The target is a TfoX C-terminal domain-containing protein from Pseudomonadota.

Target sequence: MAAENGRLFPGIGPKSGEMLRAAGITSLPQFRELGSVRAYVMVKRAARENPSLNFKPSLNFLWGLEGLLTGEHWRDIAKNERTSLLLALEEAERNRSSS

Starting nanobody, numbered sequentially along its chain: QVQLVESGGGLVQAGGSLRLSCAASGFTSSIEVMGWYRQAPGKEREFVAAINWSGGSTYYADSVKGRFTISRDNAKNTVYLQMNSLKPEDTAVYYCAVLTYSEGPDPYLKTYWGQGTQVTVSS

Computed backbone of the complex, before any changes:
């Protein structure tokens, strides 16, 4: 299970892949179409609705999702893309009807 | 108690300038971003400009680039928006915004809004 989740989303940890699947994101092409911010919001909602998942997505999780899209290391994302991703996150959460 | 105090709005002719200010107080979480959004009648609130609080990097909506300048005074926890070459399309209520990251019961990003200041640009 953990290894299968890592194979579906190479470059992120198996818990993160599990959370993407729990949010209904089941393939890399689907994830690429959604983007990191929308995927993050979907995972946050899934974790809120199902506490048994025992997952509280941090900003490091968001940096990791963006790194999956760009190939950059999450530390570089956190340094160089922080503000633009936070602004995009604010917009996504303000609209609440994210799809 | 968190407070955002906005000032500097008003009525101005097209081509004119205004300077908005927003002073933030009462924040216990680290401020990540301060910025400005605006809402015209019958429209959704839209992003205008933002500044990364610690590093000072600035971000602008395409519609205001080259005309508006955001700046900060970290010692006063105050953000400014210099608005030049104003157009009637800039008419809106302008809202100060503060984005914080919190790990508490609202665990991640939290946005605080000012009450807004009216900017009216006559043609």
């Amino acid at each position: 299970m953990a290894a299968e989740n890592g194979r579906l989303f190479p470059g992120i940890g198996p818990k993160s892949g599990e959370m993407l699947r729990a949010a209904g994101i089941t393939s890399l092409p689907q994830f690429r179409e959604l983007g990191s911010v929308r995927a993050y919001v979907m995972v946050k909602r899934a974790a809120r609705e199902n506490p048994s998942l025992n997952f509280k997505p941090s900003l490091n999780f968001l940096w990791g999702l963006e790194g999956l899209l760009t190939g950059e290391h999450w530390r570089d994302i956190a340094k160089n893309e922080r503000t633009s991703l936070l602004l995009a996150l604010e917009e996504a959460e303000r609209n609440r009807s994210s799809s | 108690q968190v407070q955002l105090v906005e000032s500097g709005g008003g009525l101005v002719q097209a081509g004119g300038s205004l300077r908005l200010s927003c002073a933030a107080s009462g924040f216990t979480s680290s401020i990540e971003v301060m910025g400005w959004y605006r809402q015209a009648p019958g429209k959704e609130r839209e992003f205008v400009a933002a500044i990364n609080w610690s590093g000072g990097s600035t971000y602008y909506a395409d519609s205001v680039k080259g005309r508006f300048t955001i700046s900060r005074d970290n010692a006063k926890n105050t953000v400014y928006l210099q608005m030049n070459s104003l157009k009637p399309e800039d008419t809106a209520v302008y809202y100060c915004a503060v984005l914080t990251y919190s790990e508490g019961p609202d665990p991640y990003l939290k946005t605080y809004w000012g009450q807004g200041t009216q900017v009216t640009v006559s043609s």

Every structure and outcome here reflects a computed view of the interface, not a laboratory measurement.

Can you tell me whether binding to the target gets worse or better with G104I?

Prediction: Better, most likely. Position 104 lies in the binder's CDR3 and makes no steady target contact as either glycine or isoleucine. Nearby, however, the binder's D106 gains a salt bridge to target K56 and its P107 settles against target P57, while its Y108 leaves target K44. Replacing a flexible glycine may shift the loop's preferred shape. This mutant becomes the best design so far.

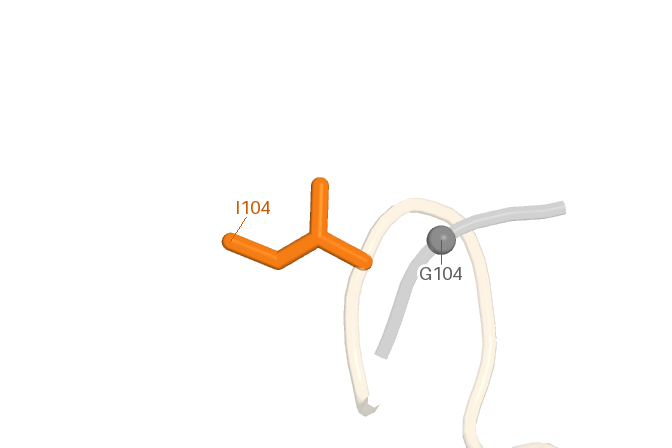
G104I, with no target residue near enough to draw; close-ups show the old side chain in gray, the new one in orange and target residues in blue. Only one of the repeated predictions is pictured each time, with dashes for its possible hydrogen bonds; a bond that most other predictions lack is treated as absent in the text.

What is your best estimate: does D106N strengthen, weaken or preserve binding?

Prediction: Weakens, by this estimate. Asparagine still lies against target K56 and hydrogen bonds to it, but a neutral amide cannot keep the aspartate's salt bridge. With CDR3 arranged as it is here, the charge seems to matter. D106 stays.

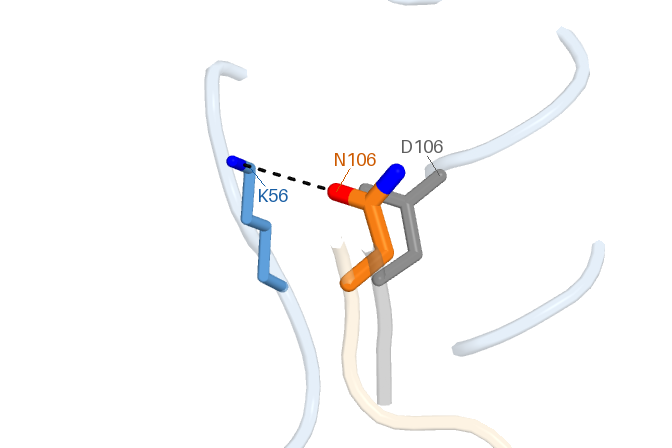
D106N beside target K56.

Does Y101V render the binder less effective at binding the target?

Prediction: No; about equally effective. The CDR3 tyrosine rests on target L59 and hydrogen bonds to its backbone. Valine gives up that bond but touches both L59 and L86, a natural pairing for a small hydrophobic side chain. Elsewhere, the binder's Y37 gains target R94, and its P107 loses target K56 and P57. Gains and losses appear to cancel, and the substitution is not kept.

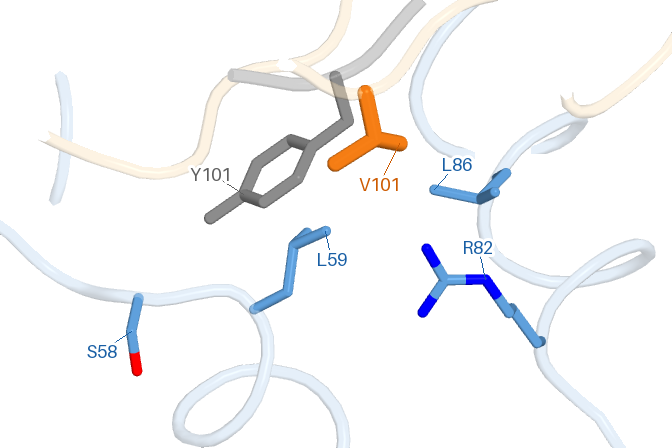
Y101V among target S58, L59, R82 and L86.

Would E103T be considered an affinity-maturing change?

Prediction: No, it erodes affinity sharply. This CDR3 glutamate only grazes target S58, and threonine makes no steady contact. The other losses lie elsewhere: the binder's R45 drops its backbone hydrogen bond with target R94, and its D106 no longer nestles against target K56. E103 may support the loop's shape or the overall charge balance, since its own contact hardly explains so large an effect. It stays.

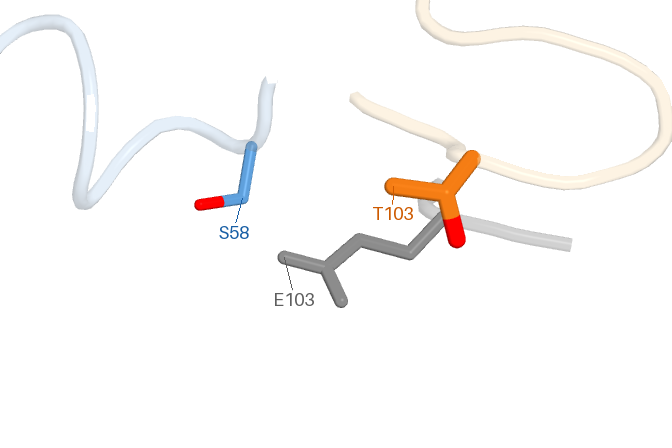
E103T near target S58.

Does binding get worse or better with E32N+L99I+E103Y?

Prediction: Much worse, most likely, and the mutant cannot be placed on the target with confidence. In the best design so far, E32 in CDR1 forms a salt bridge with target R82 and touches L86, while L99 in CDR3 lies against target E90. The mutant removes the acid facing R82 and also replaces E103, which proved sensitive on its own. Either could be responsible, and none of the substitutions is kept.

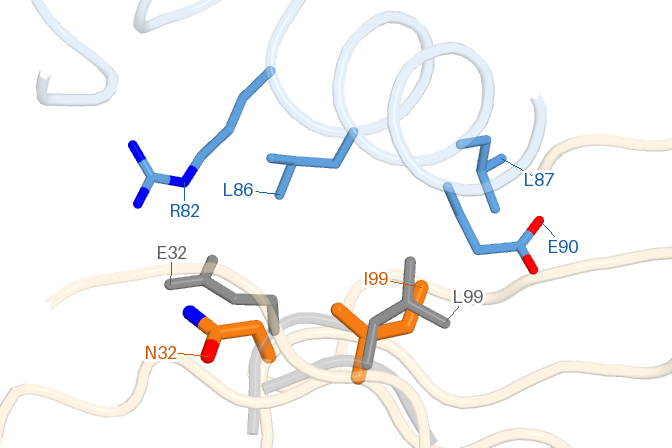
E32N and L99I laid onto the earlier design's pose, with target R82, L86, L87 and E90.

Would you estimate that E32D strengthens, weakens or preserves binding?

Prediction: Preserves it, by this estimate. Aspartate is a carbon shorter than glutamate, yet it keeps both the salt bridge to target R82 and the contact with L86. The binder's N52 also fits more closely against target T83. Position 32 apparently accepts either acid, but with no clear gain E32 remains.

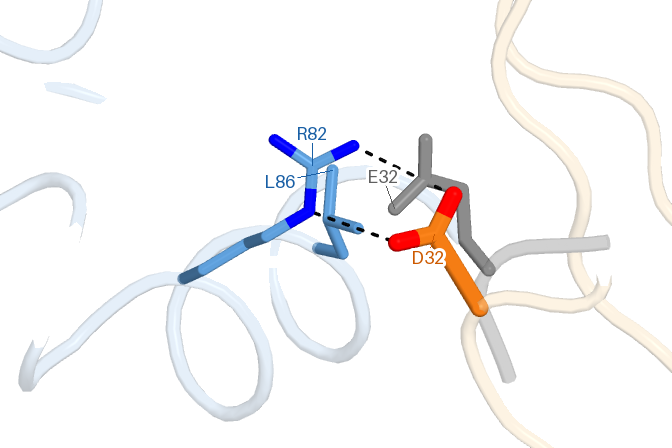
E32D with target R82 and L86.

Does N52L+Y59K+E103K make the binder less effective?

Prediction: Yes, far less effective, with no reliable binding arrangement. In CDR2, the binder's N52 had hydrogen bonded to target T83, and its Y59 had covered target T83 and L87. A leucine side chain cannot make that bond, lysine is a poor replacement for an aromatic ring over a leucine, and E103K reverses a charge. The harm cannot be apportioned among them, and all are dropped.

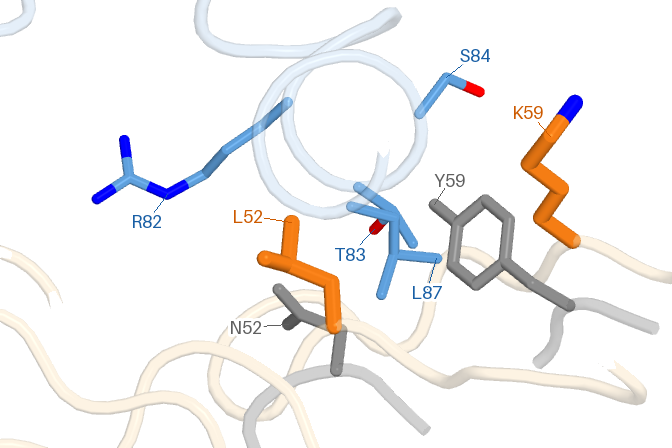
Y59K and N52L near target R82, T83, S84 and L87.

Would V33I+L99I+L109M count as affinity maturation?

Prediction: Yes, it matures affinity. In CDR1, V33 only brushes target T83 and L87, whereas the larger isoleucine sits firmly against T83, L86 and L87. In CDR3, I99 keeps the leucine's contact with target E90, and M109 holds on to target L89 and E90 while letting go of L86. A closer hydrophobic fit along this target helix is a plausible reason, though no single substitution can claim the credit. All three enter the best design so far.

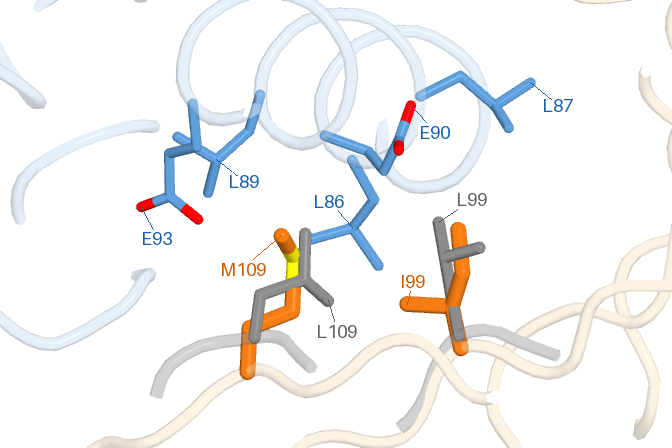
L109M and L99I with target L86, L87, L89, E90 and E93.

Can you tell me whether I33L+Y101D+D106I makes binding worse or better?

Prediction: Much worse, most likely; no trustworthy complex emerges. I33L reshapes the side chain facing target T83, L86 and L87. Y101D puts a charge where a ring had rested on hydrophobic target L59, and D106I removes the salt bridge to target K56. The last two look the more disruptive chemically, but this mutant cannot separate them. It is set aside.

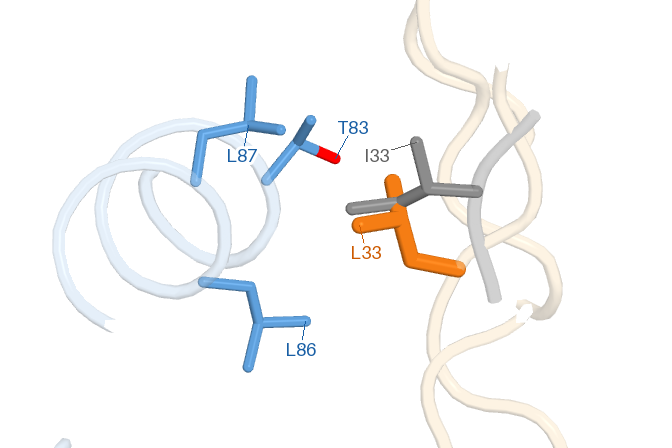
I33L with target T83, L86 and L87.

By your estimate, does Y59F+I99L+D106N strengthen, weaken or preserve binding?

Prediction: Weakens it greatly, by this estimate. The binder's F59 actually touches more than the tyrosine did, adding target T83 and S84 to L87, and its M109 picks up target L86. But L99 only skims target L86, L87 and E90, where isoleucine had pressed against E90. N106 abandons target K56 for S58, which the binder's P107 loses. The broken salt bridge and looser fit at 99 may outweigh the new contacts. Nothing is carried forward.

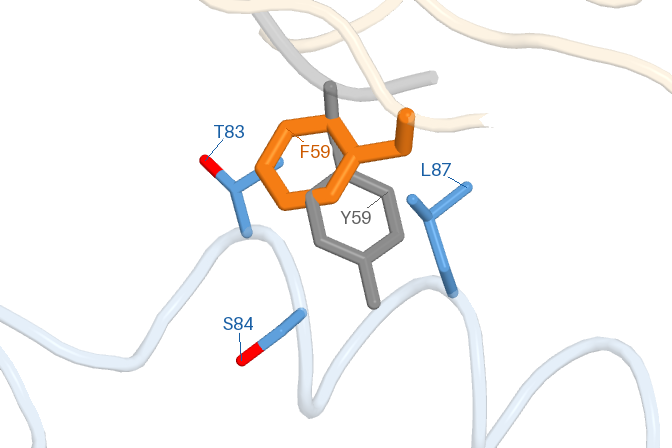
Y59F with target T83, S84 and L87.

Does Y101H+E103S+T111E leave the binder less effective?

Prediction: Yes, far less effective, and its position on the target is uncertain. All three substitutions lie in CDR3. Histidine offers target L59 a smaller, more polar ring, and serine replaces the sensitive E103. T111E puts an acid where threonine had touched target E90, inviting repulsion. Any of these could contribute, and none is kept.

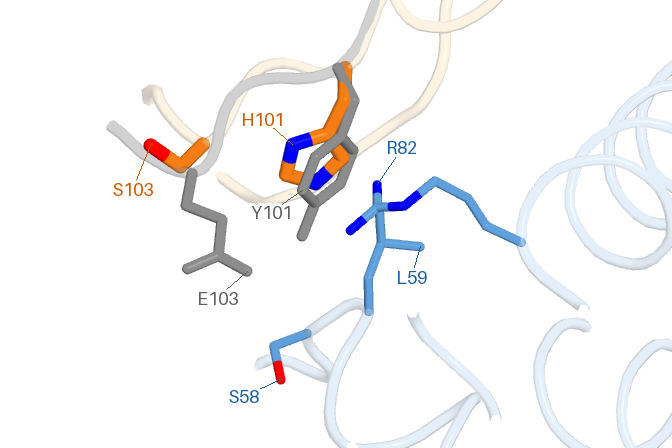
Y101H and E103S near target S58, L59 and R82.

Is E32R+I33L+Y101F an affinity-maturing change?

Prediction: No, it erodes affinity severely, again without a dependable bound structure. E32R replaces the salt-bridge partner of target R82 with another positive charge, which makes it the likeliest culprit. Still, I33L also alters the side chain facing target L86 and L87, and Y101F removes the hydroxyl available to bond with the backbone of target L59. The best design so far is unchanged.

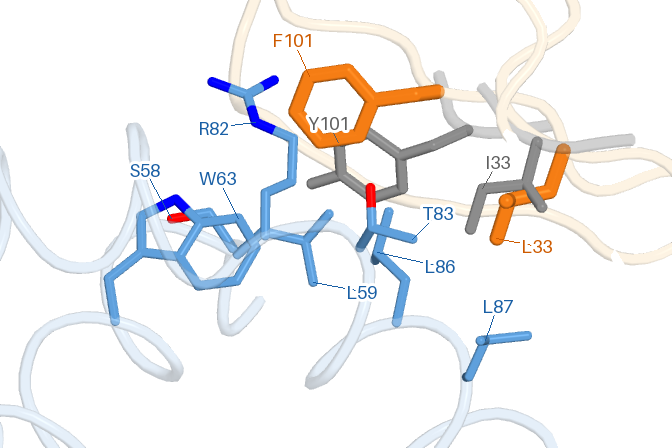
I33L and Y101F among target S58, L59, W63, R82, T83, L86 and L87.

Does binding get worse or better with Y101V+I104G+D106N?

Prediction: Better, most likely. V101 again trades the tyrosine's hydrogen bond for contact with both target L59 and L86. The restored G104 makes no steady contact, and N106 gives up the K56 salt bridge, only grazing target S58 and N60. Meanwhile, the binder's P107 leaves target K56, P57 and S58 to form a backbone-to-backbone hydrogen bond with target L59. The binder's P105 gains a backbone hydrogen bond to target N60, and its R45 leans on target R94.

Alone, Y101V was neutral and D106N unfavorable, and I104G undoes an earlier gain. Together they appear to let CDR3 settle differently, with backbone bonds standing in for the salt bridge. This mutant becomes the best design so far.

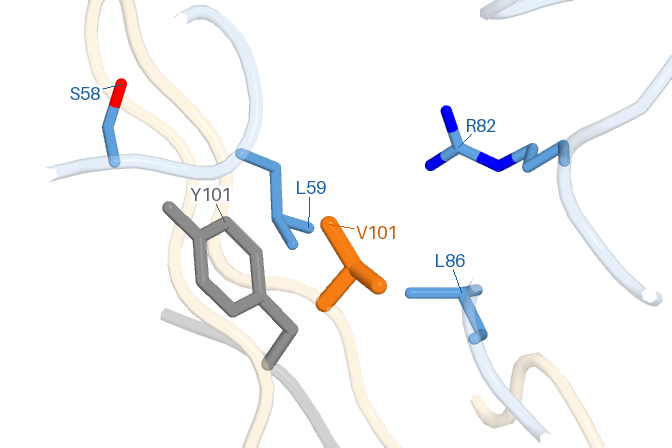
Y101V with target S58, L59, R82 and L86.

What would you estimate for T111H: is binding strengthened, weakened or preserved?

Prediction: Greatly weakened, by this estimate. Both threonine and histidine lie against target E90, so the contacts do not explain the drop. The ring may be too bulky for this end of CDR3, or the branched threonine may help hold the loop's shape. T111 stays.

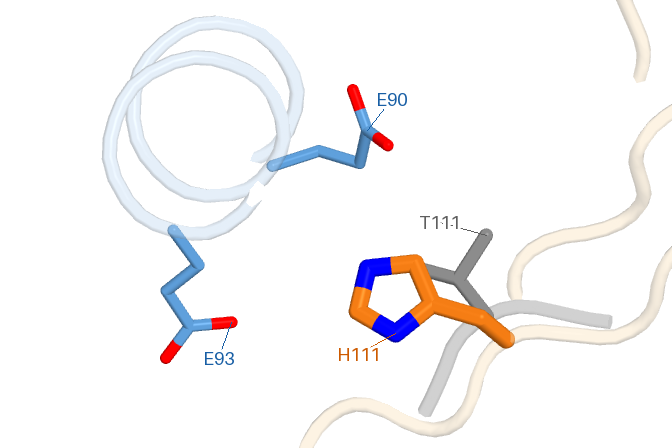
T111H beside target E90 and E93.

Does I33V render the binder less effective?

Prediction: No; about equally effective. The shorter valine makes only glancing contact with target T83, L86 and L87, where isoleucine sits snugly. That snugness seems to add little in this background, a caution against crediting V33I alone for the earlier gain. I33 is retained.

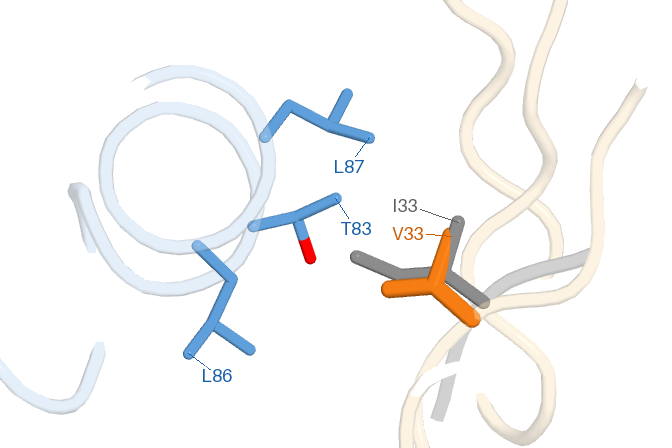
I33V with target T83, L86 and L87.

Would I33L be considered an affinity-maturing change?

Prediction: No, affinity stays about flat. Leucine keeps contact with target T83 and L87 but loses L86. Position 33 thus tolerates all three branched hydrophobic residues here, suggesting that the other substitutions drove the losses in earlier mutants containing I33L. The isoleucine remains.

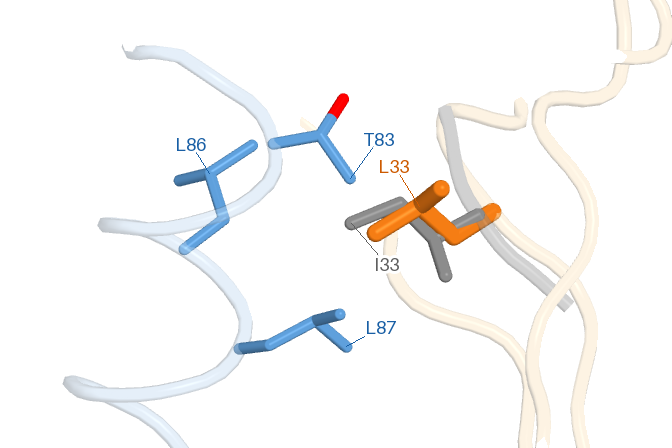
I33L against target T83, L86 and L87.

The best design overall is the one produced by Y101V+I104G+D106N. It differs from the starting nanobody by V33I+L99I+Y101V+D106N+L109M, has a confidently modelled interface and is predicted to bind far better.

Final sequence: QVQLVESGGGLVQAGGSLRLSCAASGFTSSIEIMGWYRQAPGKEREFVAAINWSGGSTYYADSVKGRFTISRDNAKNTVYLQMNSLKPEDTAVYYCAVITVSEGPNPYMKTYWGQGTQVTVSS

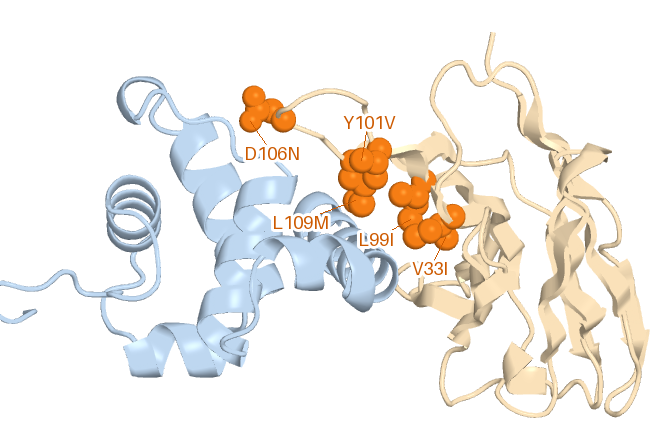
The final complex, with the target in pale blue, the binder in pale orange and side chains that differ from the start as orange spheres.

So what does this target want from a binder? The predictions favor hydrophobic cover for target L59, L86, L87 and L89, supplied by binder I33, F47, A50, Y59, V101 and M109. Around target E90 they favor uncharged side chains: binder Y37, I99, M109, T111 and W113. The polar anchors are an acid at binder position 32 for target R82, binder N52 for target T83, and binder R45 for a backbone hydrogen bond with target R94.

For CDR3, the predictions favor a loop whose P105, P107 and Y108 lie along target K56 to N60 and make hydrogen bonds involving the backbone. Positions 101, 104 and 106 are best judged together, since an acid at 106 appears useful in one arrangement and dispensable in another.

The predictions argue against replacing binder E103, despite its slight contact, and against histidine at 111. Less certainly, because these came only in combinations, they disfavor losing the acid at 32, replacing N52, or putting a charge at binder positions 59, 101 or 111.